The target is phosphopantetheine adenylyltransferase from a Legionellales bacterium.

Target sequence: MMKIAIFPGTFNPLTYGHINIAQRASSLFDEVIIAIAKKENEELLLTTKERLSISEDIFSEEKNITPIIFSGLVTDLAREKSSYFIIRGVRTIIDFDYESVMADMNKKLYPEIETVFLMPDEKFKNISSSLVREIAMLGGDISSFVPPSVKLALERKL

Starting nanobody, numbered sequentially like the target: DVQLVESGGGLVQAGGSLRLSCAASGFTIRDAVMYWGRQAPGKGREWVSGIFDADDFTAYASSVKGRFTISRDNAKNTLYLQMNNLKPEDTALYYCVKVVPIGSFADPSDRNIHYWGQGTQVTVSS

Structure prediction before any mutation:
Amino acid sequence: MMKIAIFPGTFNPLTYGHINIAQRASSLFDEVIIAIAKKENEELLLTTKERLSISEDIFSEEKNITPIIFSGLVTDLAREKSSYFIIRGVRTIIDFDYESVMADMNKKLYPEIETVFLMPDEKFKNISSSLVREIAMLGGDISSFVPPSVKLALERKL
Amino acid sequence: DVQLVESGGGLVQAGGSLRLSCAASGFTIRDAVMYWGRQAPGKGREWVSGIFDADDFTAYASSVKGRFTISRDNAKNTLYLQMNNLKPEDTALYYCVKVVPIGSFADPSDRNIHYWGQGTQVTVSS
Repeated sequence: MMKIAIFPGTFNPLTYGHINIAQRASSLFDEVIIAIAKKENEELLLTTKERLSISEDIFSEEKNITPIIFSGLVTDLAREKSSYFIIRGVRTIIDFDYESVMADMNKKLYPEIETVFLMPDEKFKNISSSLVREIAMLGGDISSFVPPSVKLALERKL
Repeated sequence: DVQLVESGGGLVQAGGSLRLSCAASGFTIRDAVMYWGRQAPGKGREWVSGIFDADDFTAYASSVKGRFTISRDNAKNTLYLQMNNLKPEDTALYYCVKVVPIGSFADPSDRNIHYWGQGTQVTVSS
């Protein structure tokens, strides 16, 4: 049986932390779907199309990692893709408290689902999309946190 | 009660040096995400330099790279900014910030909680 895992998020932007989690998941599962949430608002610097395009470029050489756009419930996507696994990254106890509530909710909606928590490598622990956006908007150098394609995309928005 | 108190600012001639300090209380600086920002009169805030893990993963704005060095002393619970070869355009109120990233780092709930110092003035004369 093919094991398909879904890694959902906004990825605004995709960071080395996300890439690390996706790559770690790809060694555990046959396929990993990067499920990019379809959202447009003031807090999202990059459009859904930009986020998808960046992810496709970054994962172009990893054949078992596939970015897609989704809307609605992640559990509905999981049913559609015949997936029983949701990947979430956690760094801290605070992350786990939030994520465990979400995992319980998803289990009620889709009882066959399992949420798999992965911790990023230590060097990526404090990298987050919100930190990257903050540094970029304040004119800082984000080269250590994101791939060049992400850096270029964010610079075009500033 | 998190508190950040900056010191070490002052008036200095171009080419000179200053070392800023940010004394932290209410938390252990060793593992904290912290940065220095600055704001010149009539201008927006600018990110200067940050430190992101216990192994001194650091980053610098291009305008200060090679001239400024961020560091910390865990025993004194104090963040530093060594500023060398100062220029008139470095004139600003310098402030330290503690950042706590909250939420899933792949989700729209991903956000930052900030703790701010009041700042210390640096004035570089030509």

All structures and outcomes here come from computation, and no affinity has been measured.

The first design puts Ser109Asp into the nanobody's CDR3, and predicted affinity falls. Serine only grazes the target's Tyr98, and aspartate does the same. The new charge may carry a cost without finding a partner, though the contacts show no clear cause. The starting sequence remains the template, the best design so far.

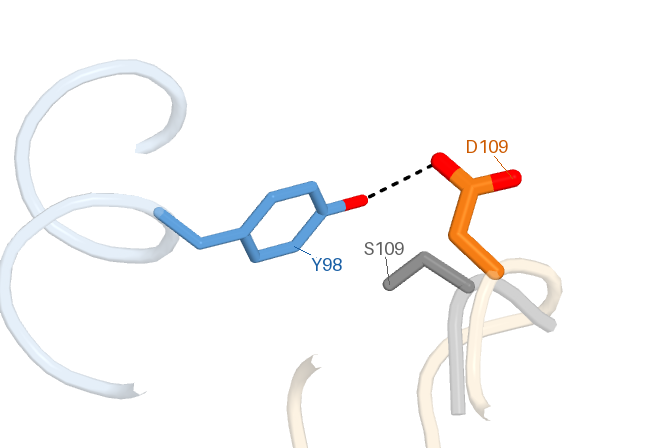
Ser109Asp beside target Tyr98, with the old side chain in gray, the new one in orange and target residues in blue. These views use one predicted model apiece and draw its polar contacts as dashes; the text follows the consensus of the predictions, so the two can differ.

With Phe57Tyr in CDR2 and Gly103Met in CDR3, predicted affinity is far lower. In the template, Phe57 rests against the target's Ser144 and Phe145, while the backbone of Gly103 hydrogen-bonds to its Arg91. The new complex cannot be modelled reliably. Either the added hydroxyl or the bulk replacing glycine could be responsible.

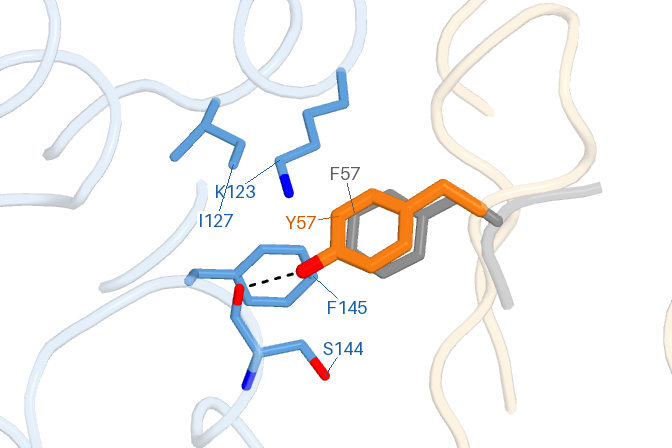
Phe57Tyr with target Lys123, Ile127, Ser144 and Phe145.

Pairing Ile102Leu with Gly103Lys in CDR3 has a negative predicted effect. Ile102 touches the target's Ile94, whereas leucine holds no consistent contact. Lys103 gives up the backbone hydrogen bond to Arg91 and places a positive charge beside that arginine. Binder Phe57 gains target Ile127, but Phe105 loses Ile21, Arg91 and Pro120. Repulsion may be displacing the loop, although the substitutions cannot be judged separately.

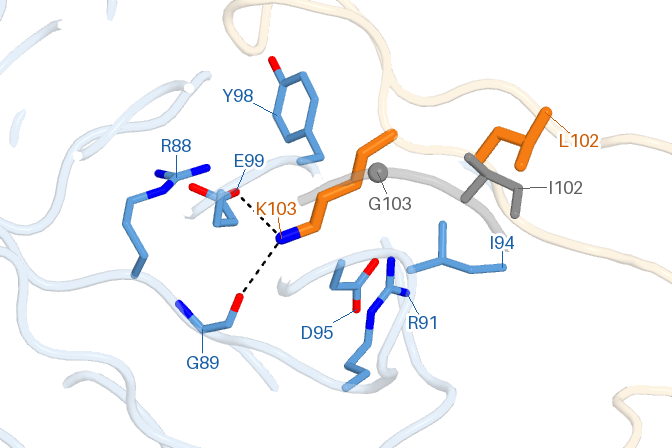
Ile102Leu and Gly103Lys near target Arg88, Arg91, Ile94 and Tyr98.

Asp31Trp in CDR1 comes with Asn112Arg in CDR3, and predicted affinity decreases sharply. Asp31 is peripheral, just brushing the target's Asn126, but Asn112 hydrogen-bonds to Ser130 and Glu134 on a target helix. No dependable model of the complex emerges. Arginine may be too long for a site suited to a short amide, but the tryptophan could also contribute.

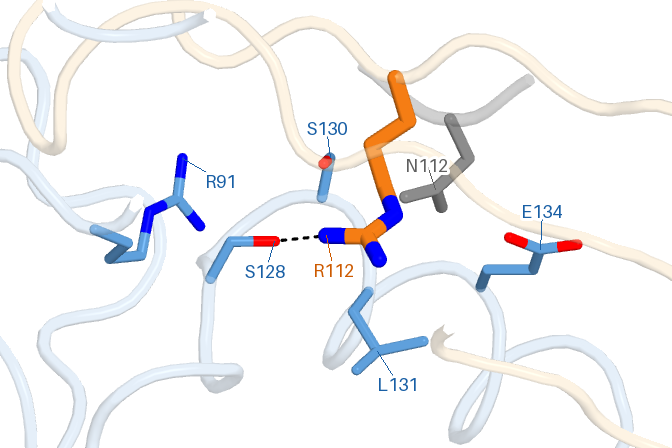
Asn112Arg with target Arg91, Ser130, Leu131 and Glu134.

The next design combines Ala106Asn and Asp107Lys in CDR3 and is predicted to bind better. Ala106 lies against the target's Gly9 and Phe11, with a backbone hydrogen bond to Thr10, while asparagine makes only light contacts around Thr10, Arg88 and Glu99. Lys107 trades the aspartate's salt bridge with Arg88 for contact with Tyr98. Binder Ile102 also loses target Ile94, and Asp110 loses hydrogen bonds to Ser129 and Ser130. These contacts do not explain the gain, which belongs to the pair. Both substitutions enter the template.

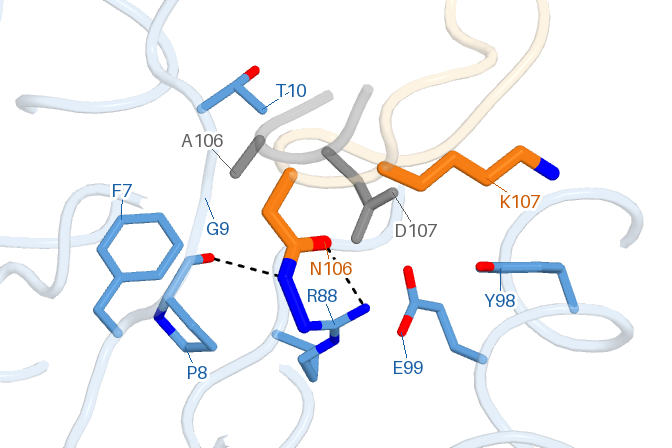
Ala106Asn and Asp107Lys among target Gly9, Thr10, Arg88, Tyr98 and Glu99.

Phe52Thr in CDR2 makes predicted affinity fall steeply. The phenylalanine sits against a hydrophobic patch formed by the target's Leu131, Ile135 and Phe145, and its backbone hydrogen-bonds to Asn126. With threonine, the nanobody's placement becomes uncertain. A small, polar side chain probably cannot cover that patch, which suggests that the ring is an anchor.

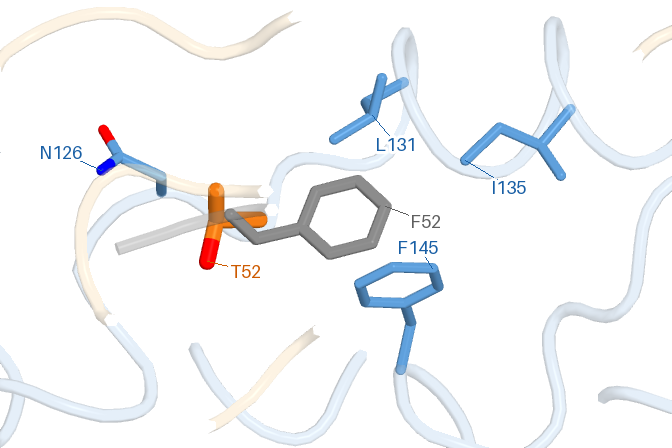
Phe52Thr with target Asn126, Leu131, Ile135 and Phe145.

At the neighbouring position, Asp53Ser raises predicted affinity. Aspartate skims the target's Glu122, Lys123 and Asn126, and serine stays loosely near Glu122 and Asn126. Removing a negative charge beside Glu122 may relieve some repulsion. Over in CDR3, Asn106 also gains a hydrogen bond to target Glu99. Ser53 is carried forward.

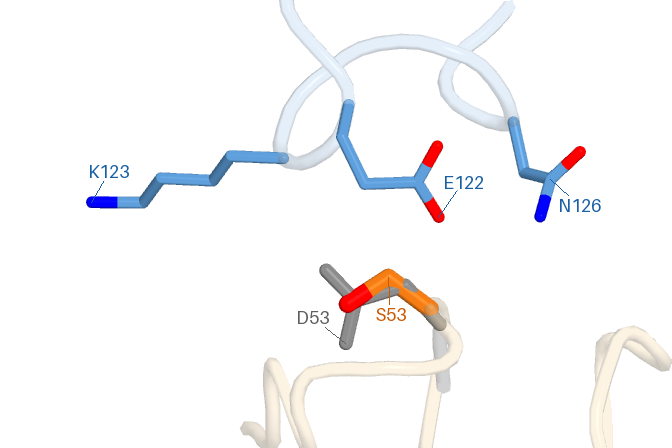
Asp53Ser near target Glu122, Lys123 and Asn126.

For Asn106Phe in CDR3, the predicted effect is negative. The template's asparagine touches the target's Arg88 and hydrogen-bonds to Glu99. Phenylalanine spreads across Pro8, Arg88, Tyr98 and Met102 but cannot make that bond. Broader contact apparently does not pay for putting a large, nonpolar ring among charged groups.

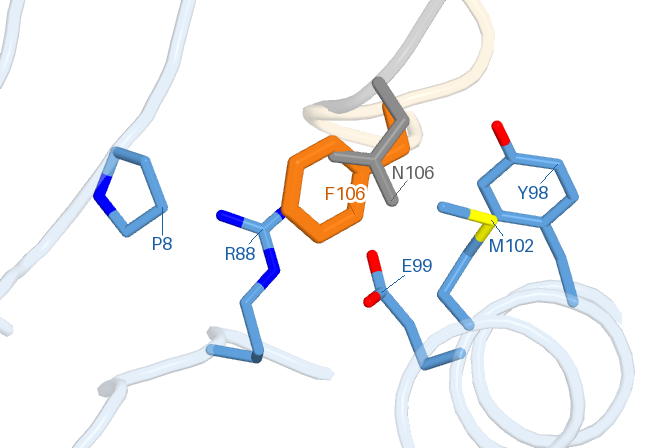
Asn106Phe with target Pro8, Arg88, Tyr98, Glu99 and Met102.

A design carrying Phe57Gly in CDR2 and Ser104Thr in CDR3 is predicted to bind worse. Phe57 by now contacts the target's Lys123, Ile127, Ser144 and Phe145, and glycine retains none of them. Binder Ala59 loses Phe145 too, although framework Trp47 gains target Asp141. Thr104 settles against Asp95 and Tyr98, where serine only brushed Arg91 and Tyr98. The missing ring is the likelier cause, but threonine's own effect is unknown.

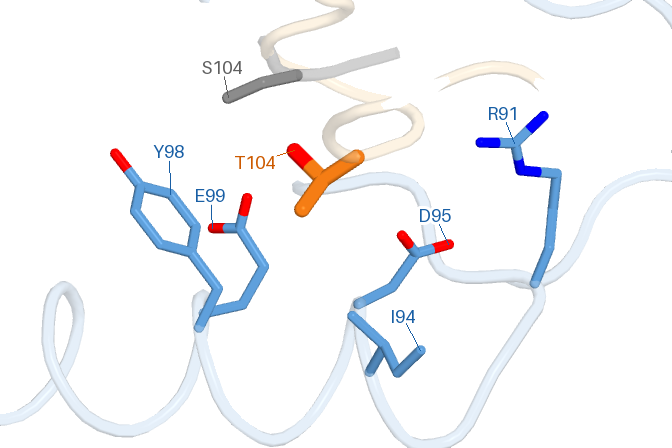
Ser104Thr near target Arg91, Asp95 and Tyr98.

Predicted affinity is much lower with Ala59Lys in CDR2. The alanine methyl group lies against the target's Phe145, and with lysine the complex no longer takes a well-defined arrangement. A long, charged side chain probably fits poorly at this close, nonpolar contact.

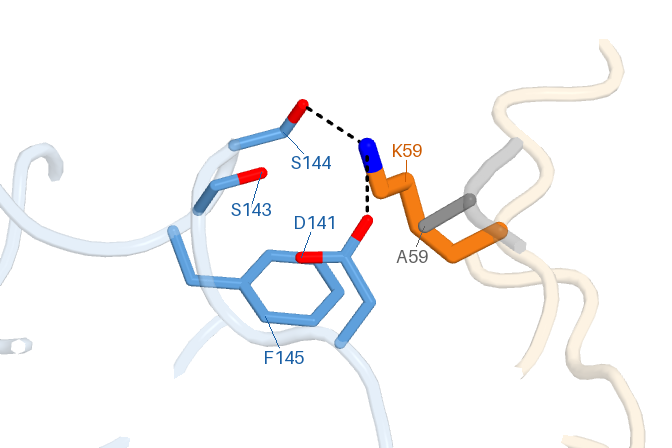
Ala59Lys with target Asp141, Ser143, Ser144 and Phe145.

Phe57Ile, made alone, brings a large decrease in predicted affinity. Isoleucine keeps the contact with the target's Lys123 but loses Ile127, Ser144 and Phe145, while binder Asp31 gains a backbone hydrogen bond to Asn126. Hydrophobicity alone seems insufficient, and the ring's reach and flat shape probably matter. The contacts do not explain why this design suffers more than the one containing Gly57.

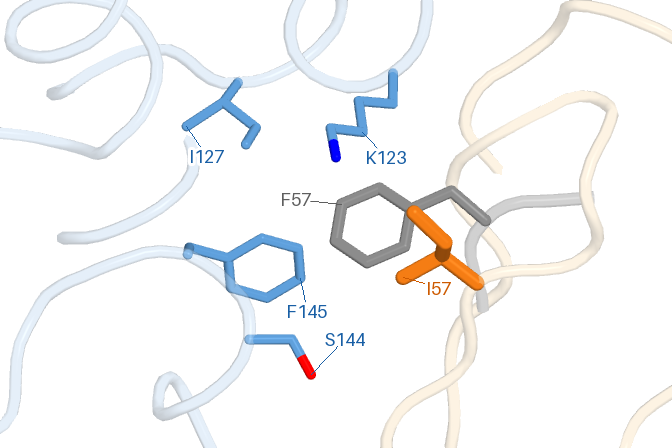
Phe57Ile against target Lys123, Ile127, Ser144 and Phe145.

With Asp110Glu in CDR3, predicted affinity increases. The template's aspartate forms a salt bridge with the target's Arg133. Glutamate pairs with Arg91 instead and hydrogen-bonds to the backbone of Ser129 and Ser130. Nearby, binder Phe105 gains a backbone hydrogen bond to Arg88, and Asn106 exchanges its Glu99 bond for contact with Gly9 and a backbone bond to Thr10. The extra methylene plausibly lets the carboxylate reach these partners while the loop seats more closely. Glu110 joins the template.

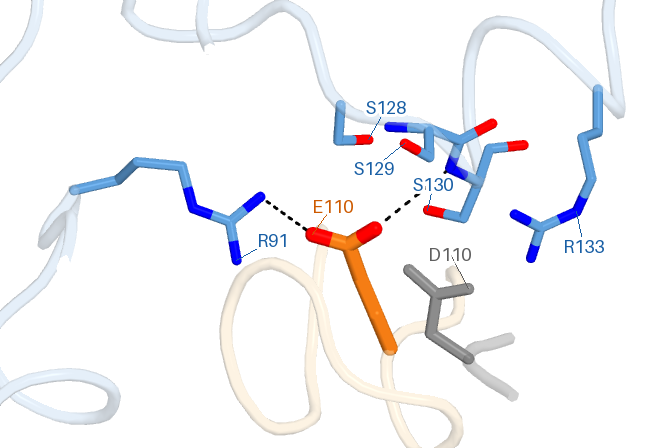
Asp110Glu with target Arg91, Ser129, Ser130 and Arg133.

Pro108Arg, also in CDR3, lowers predicted affinity. Proline nestles against the target's Thr10 and Lys39, whereas arginine makes only glancing contact with Lys39. Binder Asn106 loses Gly9 and its backbone bond to Thr10, and Phe105 loses Arg91. New hydrogen bonds from Asn106 to target Tyr98 and from Glu110 to Arg133 apparently do not compensate. Proline's rigidity may be holding the loop in shape.

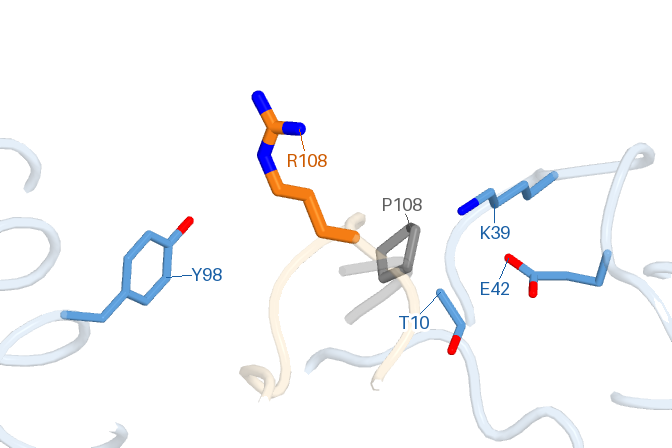
Pro108Arg near target Thr10, Lys39, Glu42 and Tyr98.

When Lys107Ile is made in CDR3, the design is predicted to bind worse. In the current template the lysine lies near the target's Arg88, so removing its charge might seem helpful. Isoleucine, however, only grazes Thr10 and Arg88, and binder Asn106 loses a backbone hydrogen bond to Thr10. A side chain branched close to the backbone may disturb the loop enough to outweigh any relief from repulsion.

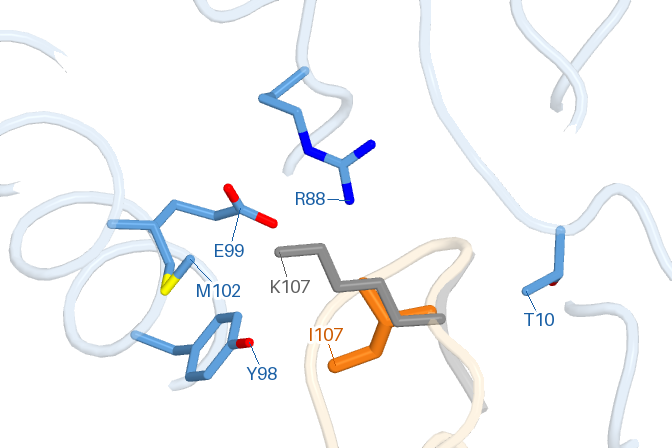
Lys107Ile with target Thr10, Arg88, Tyr98, Glu99 and Met102.

Phe57Ile together with Arg111Asn in CDR3 has a strongly negative predicted effect. Phe57 covers the target's Ile127, Ser144 and Phe145, Arg111 only brushes Ser130, and the substituted complex has no trustworthy model. Since Ile57 alone was already very costly, this says little about Asn111.

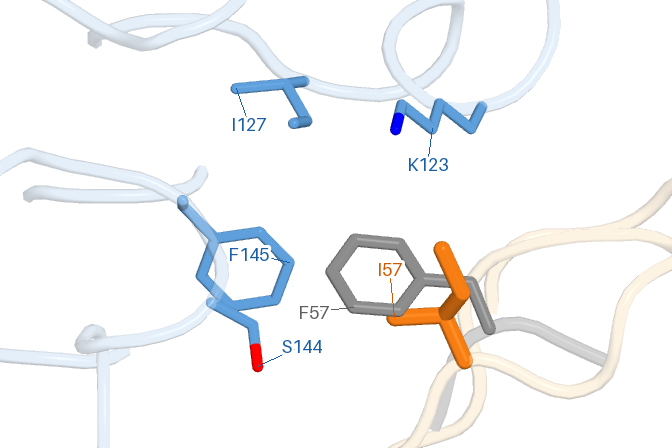
Phe57Ile beside target Lys123, Ile127, Ser144 and Phe145.

The best design overall carries Asp53Ser, Ala106Asn, Asp107Lys and Asp110Glu. Its predicted affinity is far higher than the starting nanobody's, and its interface is modelled with confidence.

Final sequence: DVQLVESGGGLVQAGGSLRLSCAASGFTIRDAVMYWGRQAPGKGREWVSGIFSADDFTAYASSVKGRFTISRDNAKNTLYLQMNNLKPEDTALYYCVKVVPIGSFNKPSERNIHYWGQGTQVTVSS

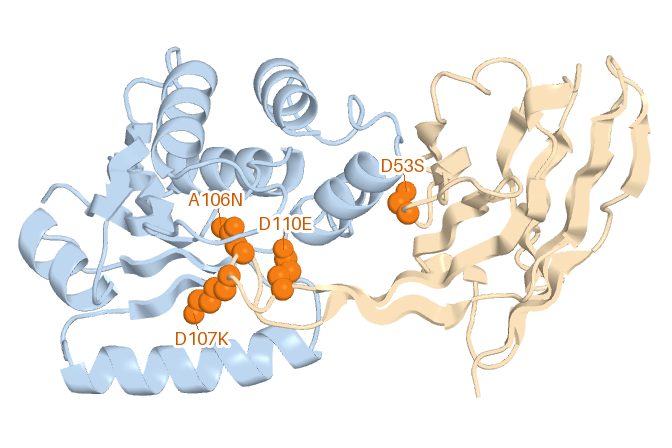
The final complex, with the target in pale blue, the binder in pale orange and side chains that differ from the start as orange spheres.

Against this target, the predictions favor a binder that covers the hydrophobic surface around Ile127, Leu131, Ile135 and Phe145, using phenylalanines at binder positions 52 and 57 and a small alanine at 59. Framework Trp47 extends that contact to target Leu138 and Gly140, while binder Tyr35, Asn112 and His114 hydrogen-bond to Glu134. Of these last binder residues, only Asn112 was varied, and never alone. At position 53, near target Glu122, neutral serine is preferred to aspartate.

In CDR3, the unvaried Phe105 sits among the target's Phe7, His18, Ile21, Gly89 and Arg91. The models favor a compact, polar asparagine at 106, which ends up bonding to target Thr10, Phe11 and His18, followed by lysine rather than isoleucine at 107 and proline at 108. Position 110 suits a carboxylate long enough to reach target Arg91 and the backbone of Ser129 and Ser130. The predictions argue against losing either CDR2 ring, putting lysine at 59 or phenylalanine at 106, and adding charge at 108 or 109. Long side chains at 103 and 112 also look unfavorable, though that evidence comes only from paired substitutions.